Q: The target is a putative DNA-binding protein with a helix-turn-helix domain, from Agrobacterium pusense: MTKETKIFREWSFAQKRDEWMRRLASVPERDIASGAKLVGFRLTLYMHEWKRRAHPGYDQLGSDCGMGARVVQTHTKALEKAGWIEVRRRRNIGNTYWLRYPWERDPFSEQEYDNGTGVPLVTEP

The starting design is a 67-residue minibinder: MLDELLEEFAKSSKNDPIARKFLRVGRKRFKNPDTALLLGMMMYYSYGGKDFSKSPEEVAKEFVKSM

Co-folded model of the target and the binder:
């Protein structure tokens, strides 16, 4: 309860997203390609404080990023492998994306916390 | 309908010549205004988080080339 510092889990989604973006942008290109970083940034725009997940299809994500659908798919896999997003792949429903925070001492994804309170919620179907 | 984060960056960049330069590059690369802003933000965050041996133009060229 110290007013001088606030633990990361208590940050608003806006604060978490800004830190996520700043840190991702700073990763060397040899580790995460610039195109993958843009895909990551674009994914955050489908998310909100009260809905910290995104559901773009590859065609929509590709169009919004100026890339082919297969290219964005490859980039989402790179982000997932590096620990920057959590992806739930559901056949015939589509993909769901959450942010993960790989620099946190106890890393987590937003799928465990929703509505900005830090309280875990049940995963959507 | 512009995301609040993008709105804040666009507003603050009006008084930051480096951020404005990156936004110009983003707008030349993408017709979608949100994507153009995101590219500008990405380059700006990358520029500010590294040593300043490269000019904004060099940073922008490297990002656009590698996309």
């Amino acid at each position: 309860m110290t007013k001088e510092t606030k633990i990361f889990r208590e940050w608003s989604f806006a604060q978490k997203r800004d830190e996520w973006m700043r840190r991702l942008a700073s990763v060397p290109e040899r580790d995460i390609a610039s195109g993958a970083k843009l895909v990551g940034f674009r994914l955050t725009l489908y998310m909100h404080e009260w809905k910290r997940r995104a559901h773009p299809g590859y065609d929509q994500l590709g169009s919004d990023c100026g890339m082919g659908a297969r290219v964005v798919q490859t980039h989402t896999k790179a982000l997932e492998k590096a620990g920057w997003i959590e992806v739930r792949r559901r056949r015939n429903i589509g993909n769901t994306y959450w942010l993960r925070y790989p620099w946190e001492r106890d890393p987590f994804s937003e799928q465990e916390y929703d509505n900005g309170t830090g309280v875990p919620l049940v995963t959507e179907p | 309908m512009l995301d609040e984060l993008l709105e804040e960056f666009a507003k603050s960049s009006k008084n930051d010549p480096i951020a404005r330069k990156f936004l110009r590059v983003g707008r030349k690369r993408f017709k979608n205004p949100d994507t153009a802003l995101l590219l500008g933000m990405m380059m700006y965050y990358s520029y500010g988080g590294k040593d300043f041996s490269k000019s904004p133009e060099e940073v922008a060229k490297e990002f656009v080339k590698s996309m």

Where do they meet?

A: Binder helix 3 lies across a hydrophobic patch formed by target M21, L38, F41 and L45, with helices 1 and 4 reaching its polar edges. Every structure and effect here is computed, not measured, with outcomes reflecting how a prediction model rates the interface.

Q: With the start as the baseline, what does D3W+F30M+Y45A do?

A: It ranks far lower, and the binder cannot be placed reliably. The swaps remove D3's salt bridge to target R17, F30's ring beside target L38, and Y45's hydrogen bond to target D18 and packing against M21, R22 and F41. Their effects cannot be separated.

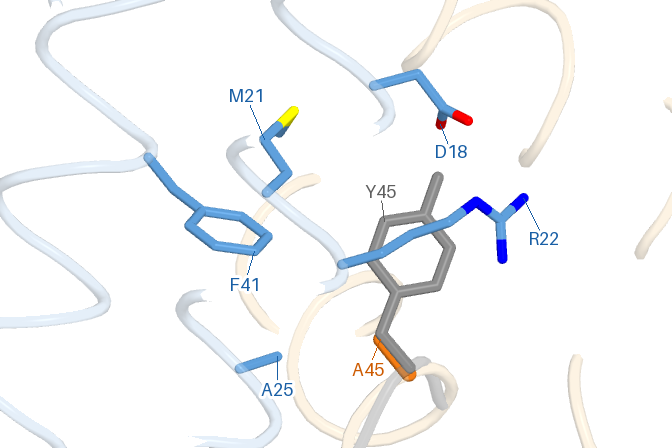
Y45A is overlaid on the baseline pose, with the old side chain gray, the new one orange and target D18, M21, R22, A25 and F41 blue. Throughout, dashed lines are the polar contacts of just the one model drawn; the description keeps to bonds found in a majority of the models.

Q: What about M67L?

A: The ranking is essentially unchanged. Methionine touches target S34, G35 and L38, whereas leucine reaches only S34. A new hydrogen bond from binder S46 to the backbone of target A25 may compensate.

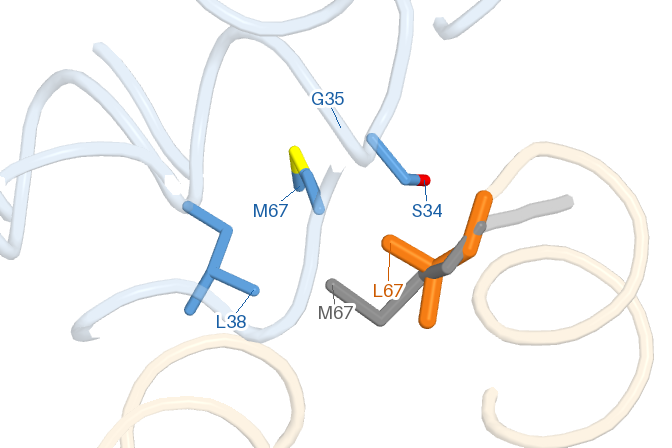
M67L is shown with target S34, G35, L38 and M67.

Q: And L39I+M67V?

A: That is a large predicted loss. I39 rests more fully against target L38, but V67 trades methionine's contacts for target M67, and binder S46 leaves target A25. Both new side chains branch near the backbone, which may disturb the fit.

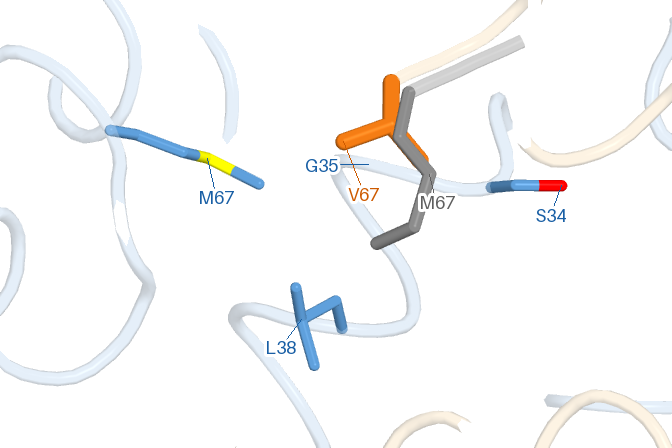
M67V is shown with target S34, G35, L38 and M67.

Q: How does R29L+D34I+Y45D fare?

A: It ranks far lower, with no dependable binding position. Binder R29 and D34 have little or no target contact, so Y45D is the likeliest cause: it replaces a well-packed ring with a negative charge near target D18.

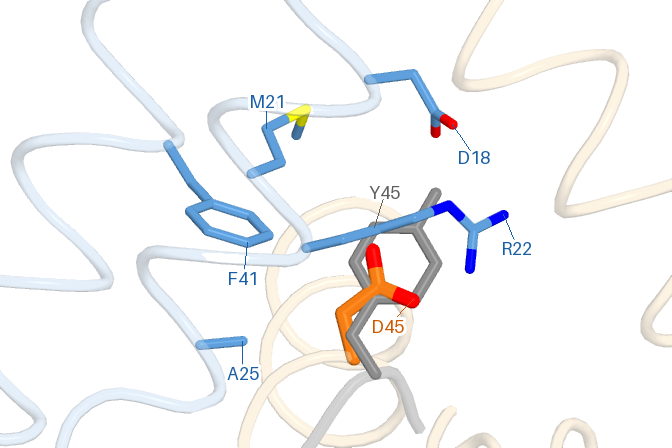
Y45D is overlaid on the baseline pose beside target D18, M21, R22 and F41.

Q: What happens with L5R+S46A?

A: This variant ranks higher and becomes the baseline. L5 lies against target R17 and M21, while R5 only grazes R17 and D18; A46 keeps serine's contact with target A25. Binder L38, Y45 and F63 gain packing against target L38, D18 and K37, respectively, though binder M41 leaves target M21. Arginine may suit the charged edge, or alanine may steady helix 3.

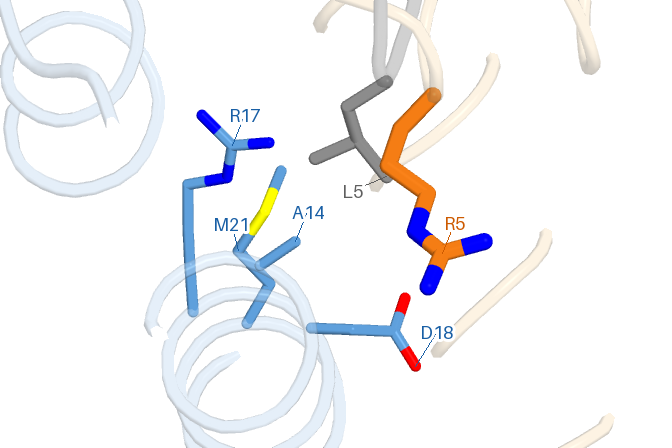
L5R is shown with target A14, R17, D18 and M21.

Q: What does F52K+F63I+M67L do on top of that?

A: It is predicted to strengthen binding, and all three swaps join the baseline. Position 52 stays off the interface. I63 and L67 both keep target S34 while giving up K37 and L38, respectively, and binder L39 settles against target L38. These contacts do not clearly explain the gain.

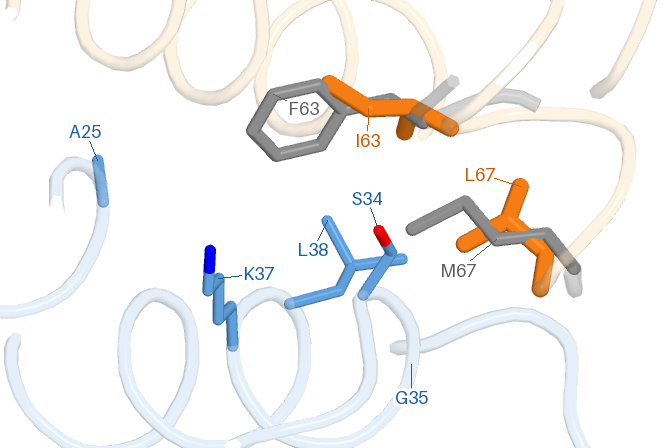
M67L and F63I are shown with target S34, G35, K37 and L38.

Q: And S66A?

A: It ranks about level, so serine stays. Alanine loses the hydrogen bond to target S34 and only brushes that area, suggesting the bond is dispensable here.

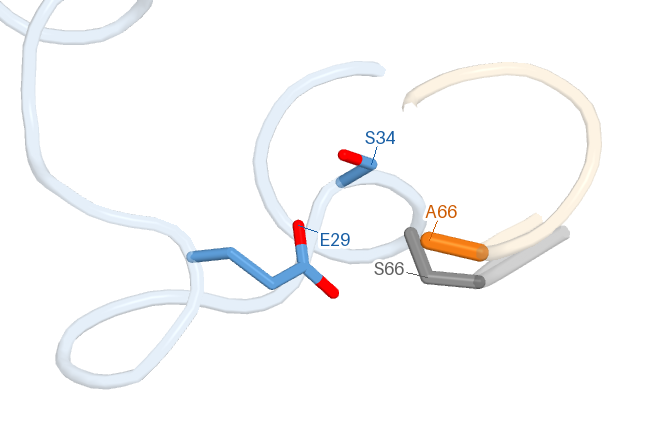
S66A is shown with target E29 and S34.

Q: What about N15K+F30A?

A: The pair is predicted to weaken binding. F30's ring reaches target L38 and G66 from a loop, and alanine loses both contacts. Position 15 has no lasting target contact before or after.

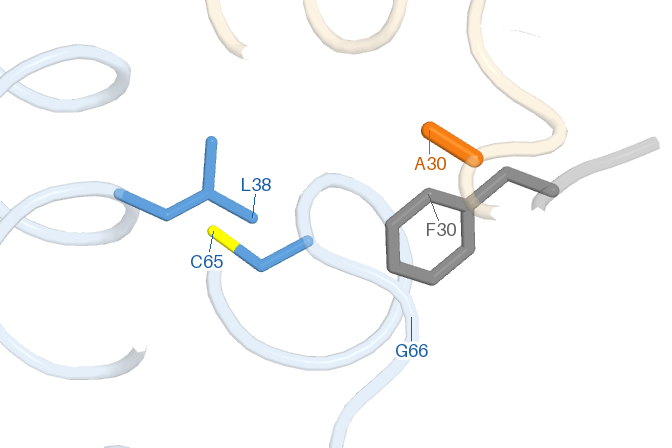
F30A is shown with target L38, C65 and G66.

Q: And S12E+F30A?

A: The ranking holds steady, and neither swap is kept. The ring's contacts vanish again and E12 stays off the target, but binder T35 now meets target L38. Losing the ring is therefore not always costly; the accompanying swap seems to matter.

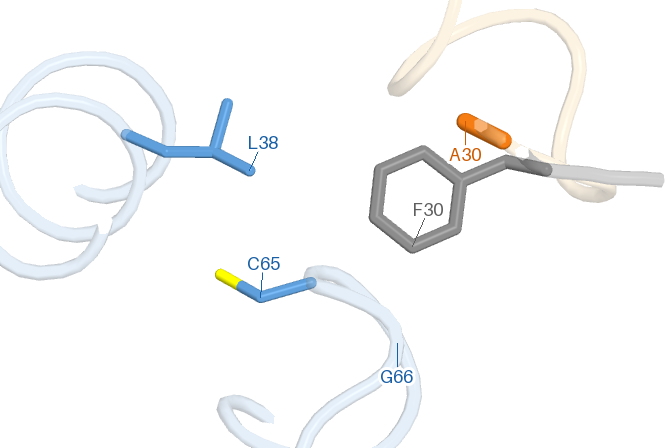
F30A is shown in this variant beside target L38, C65 and G66.

Q: What does M42W do?

A: It brings a large predicted loss. Methionine fits among target K37, L38 and F41. Tryptophan keeps those and adds S34, but binder L38 and L39 lose target L38, and T35 loses target C65. The rigid, bulky ring probably displaces its neighbors on helix 3.

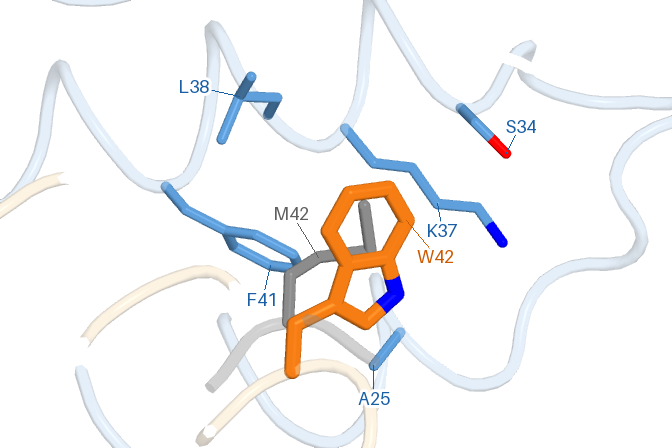
M42W is shown with target S34, K37, L38 and F41.

Q: How about D34N?

A: It is a predicted gain and enters the baseline. Neither side chain touches the target consistently, so the effect appears indirect. Binder R5 gains packing against target L45, and binder E62 no longer sits near the like charge of target E29. Removing a negative charge may subtly shift how the binder sits.

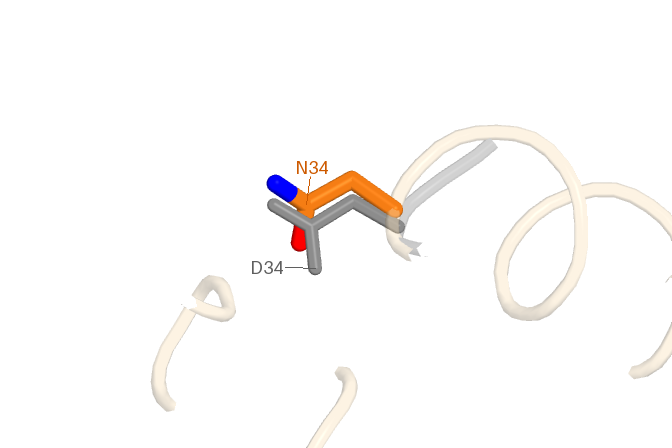
D34N is shown with no target residue close enough to draw.

Q: And E62L?

A: It ranks lower. Glutamate makes no regular target contact, while leucine lies against target E29. A hydrophobic group may be a poor neighbor for a carboxylate, which prefers water or polar partners.

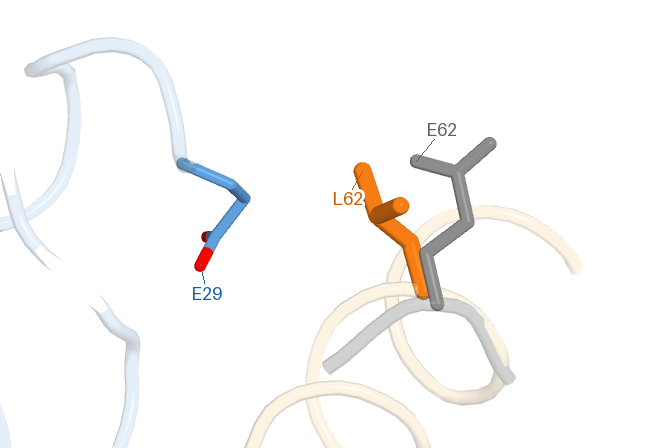
E62L is shown with target E29.

Q: What comes of A46W+L67S?

A: Binding is predicted to weaken sharply. Tryptophan presses against target A25, which alanine only skims, while serine gives up most of leucine's contact with target S34. Binder M41 also loses target M21. Crowding at 46, lost packing at 67 or both could be responsible.

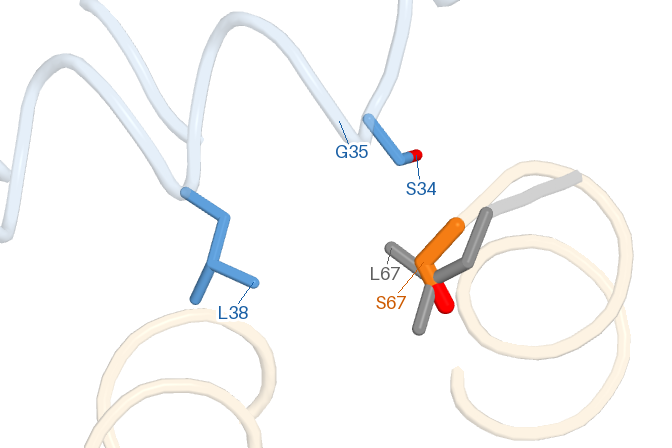
L67S is shown with target S34, G35 and L38.

Q: What about T35I?

A: There is no appreciable predicted change, so threonine remains. It hydrogen-bonds to the backbone of target D64 and touches C65. Isoleucine packs against both, perhaps making up for the missing bond.

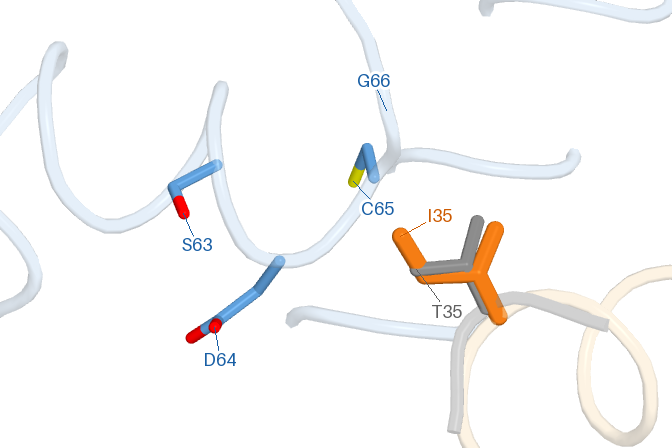
T35I is shown with target S63, D64, C65 and G66.

Q: And R5G+I63Y?

A: This variant ranks far lower. In the baseline, R5 forms a salt bridge with target D18 and lies along R17 and L45; glycine loses nearly all of that and may loosen helix 1. Y63 gains packing against target S34 and a hydrogen bond to K37, but binder S66 loses its bond to target E29, so either swap could contribute.

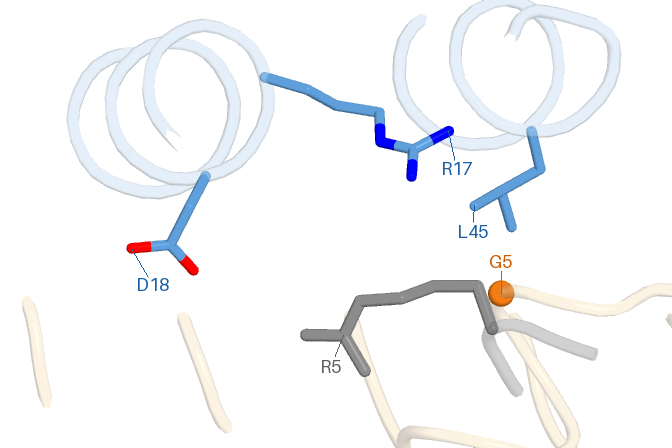
R5G is shown with target R17, D18 and L45.

Q: How does F30Q+S66R compare?

A: It is a predicted loss. Q30 exchanges packing against target G66 for a hydrogen bond to the backbone of C65. R66 rests against target E29 but lacks serine's bonds to E29 and S34. Since alanine is tolerated at each position in earlier variants, the new side chains may matter more than the lost contacts.

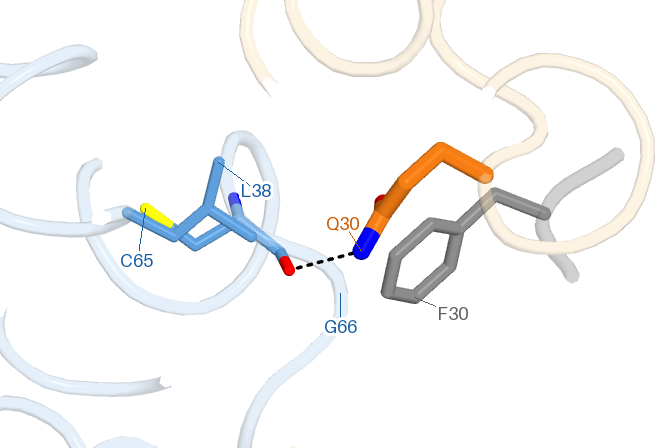
F30Q is shown with target L38, C65 and G66.

Q: What does L6E+L38E+Y45R do?

A: It ranks far lower and yields no trustworthy arrangement of the complex. In the baseline, L6 covers target L45, binder L38 meets target L38, F41 and R42, and Y45 covers target M21, R22 and F41. Burying charges against this largely nonpolar surface is probably costly.

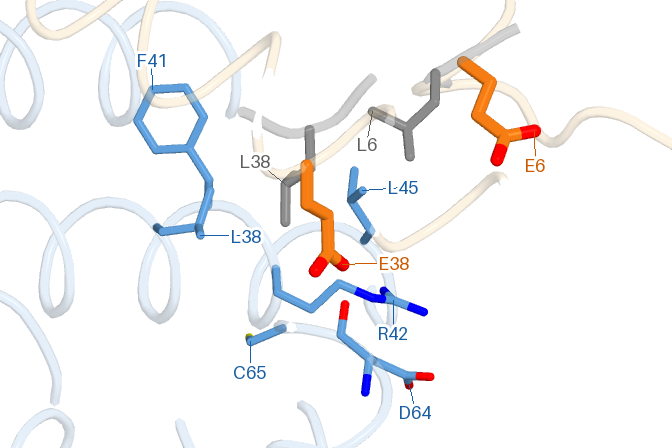
L38E and L6E are overlaid on the baseline pose near target L38, F41, R42 and L45.

Q: And F30D+M42V?

A: The predicted loss is large. D30 leaves target G66, while V42 still touches target K37, L38 and F41. Binder R5 loses its salt bridge to target D18, and M41 loses target M21. Shorter, branched valine may seat helix 3 differently, though aspartate could share the blame.

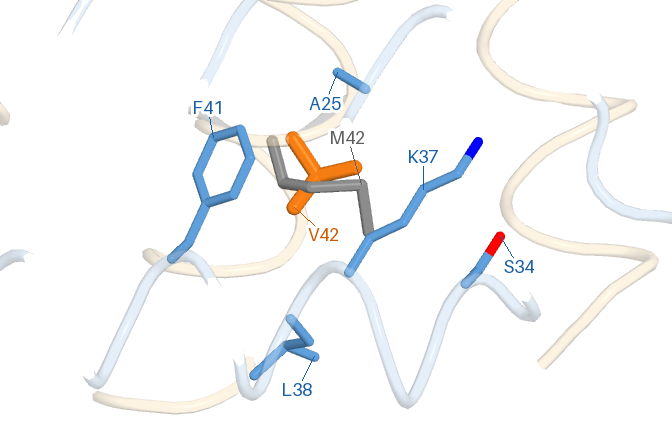
M42V is shown with target S34, K37, L38 and F41.

Q: What about Y45F?

A: It ranks about the same, and tyrosine stays. Phenylalanine preserves the packing against target M21, R22 and F41, suggesting that the ring matters more than the hydroxyl.

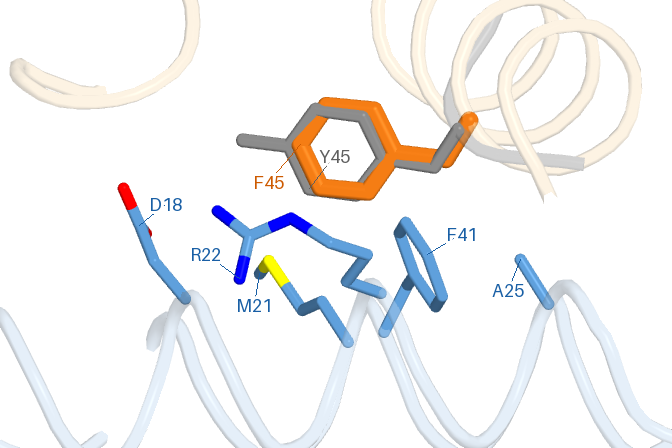
Y45F is shown with target D18, M21, R22 and F41.

Q: Which design ranks highest overall?

A: The one carrying L5R+D34N+S46A+F52K+F63I+M67L, which ranks far above the start and has a confidently predicted interface: MLDERLEEFAKSSKNDPIARKFLRVGRKRFKNPNTALLLGMMMYYAYGGKDKSKSPEEVAKEIVKSL

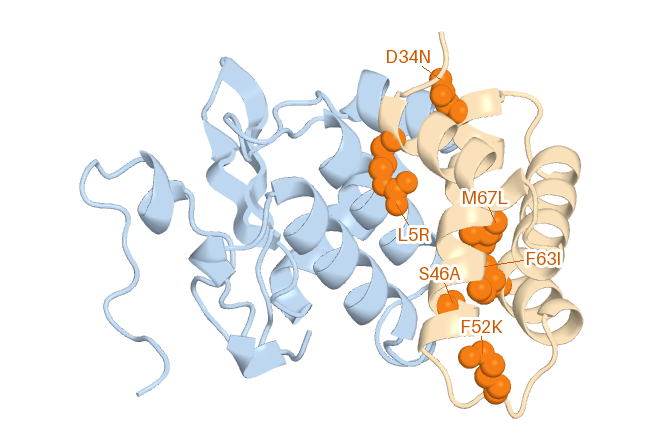
The final complex is shown with the target pale blue, the binder pale orange and the side chains that differ from the start as orange spheres.

Q: What does this target want from a binder?

A: The predictions favor a hydrophobic face on helix 3, with binder L38, L39, M41, M42 and an aromatic ring at 45 covering target M21, L38 and F41. Flexible methionine appears to suit position 42, and a small residue position 46. At the edges, the favored design places L6 against target L45, R5 beside target D18 and L67 against target S34, with neutral asparagine preferred to aspartate at binder position 34. The hydrogen bonds from T35 and S66 appear replaceable.

The predictions disfavor tryptophan at 42 and leucine at 62, although both add contacts. On the less direct evidence of combined swaps, they also argue against charges at 6, 38 or 45, losing the ring at 45, glycine at 5, bulk at 46 and valine at 42 or 67.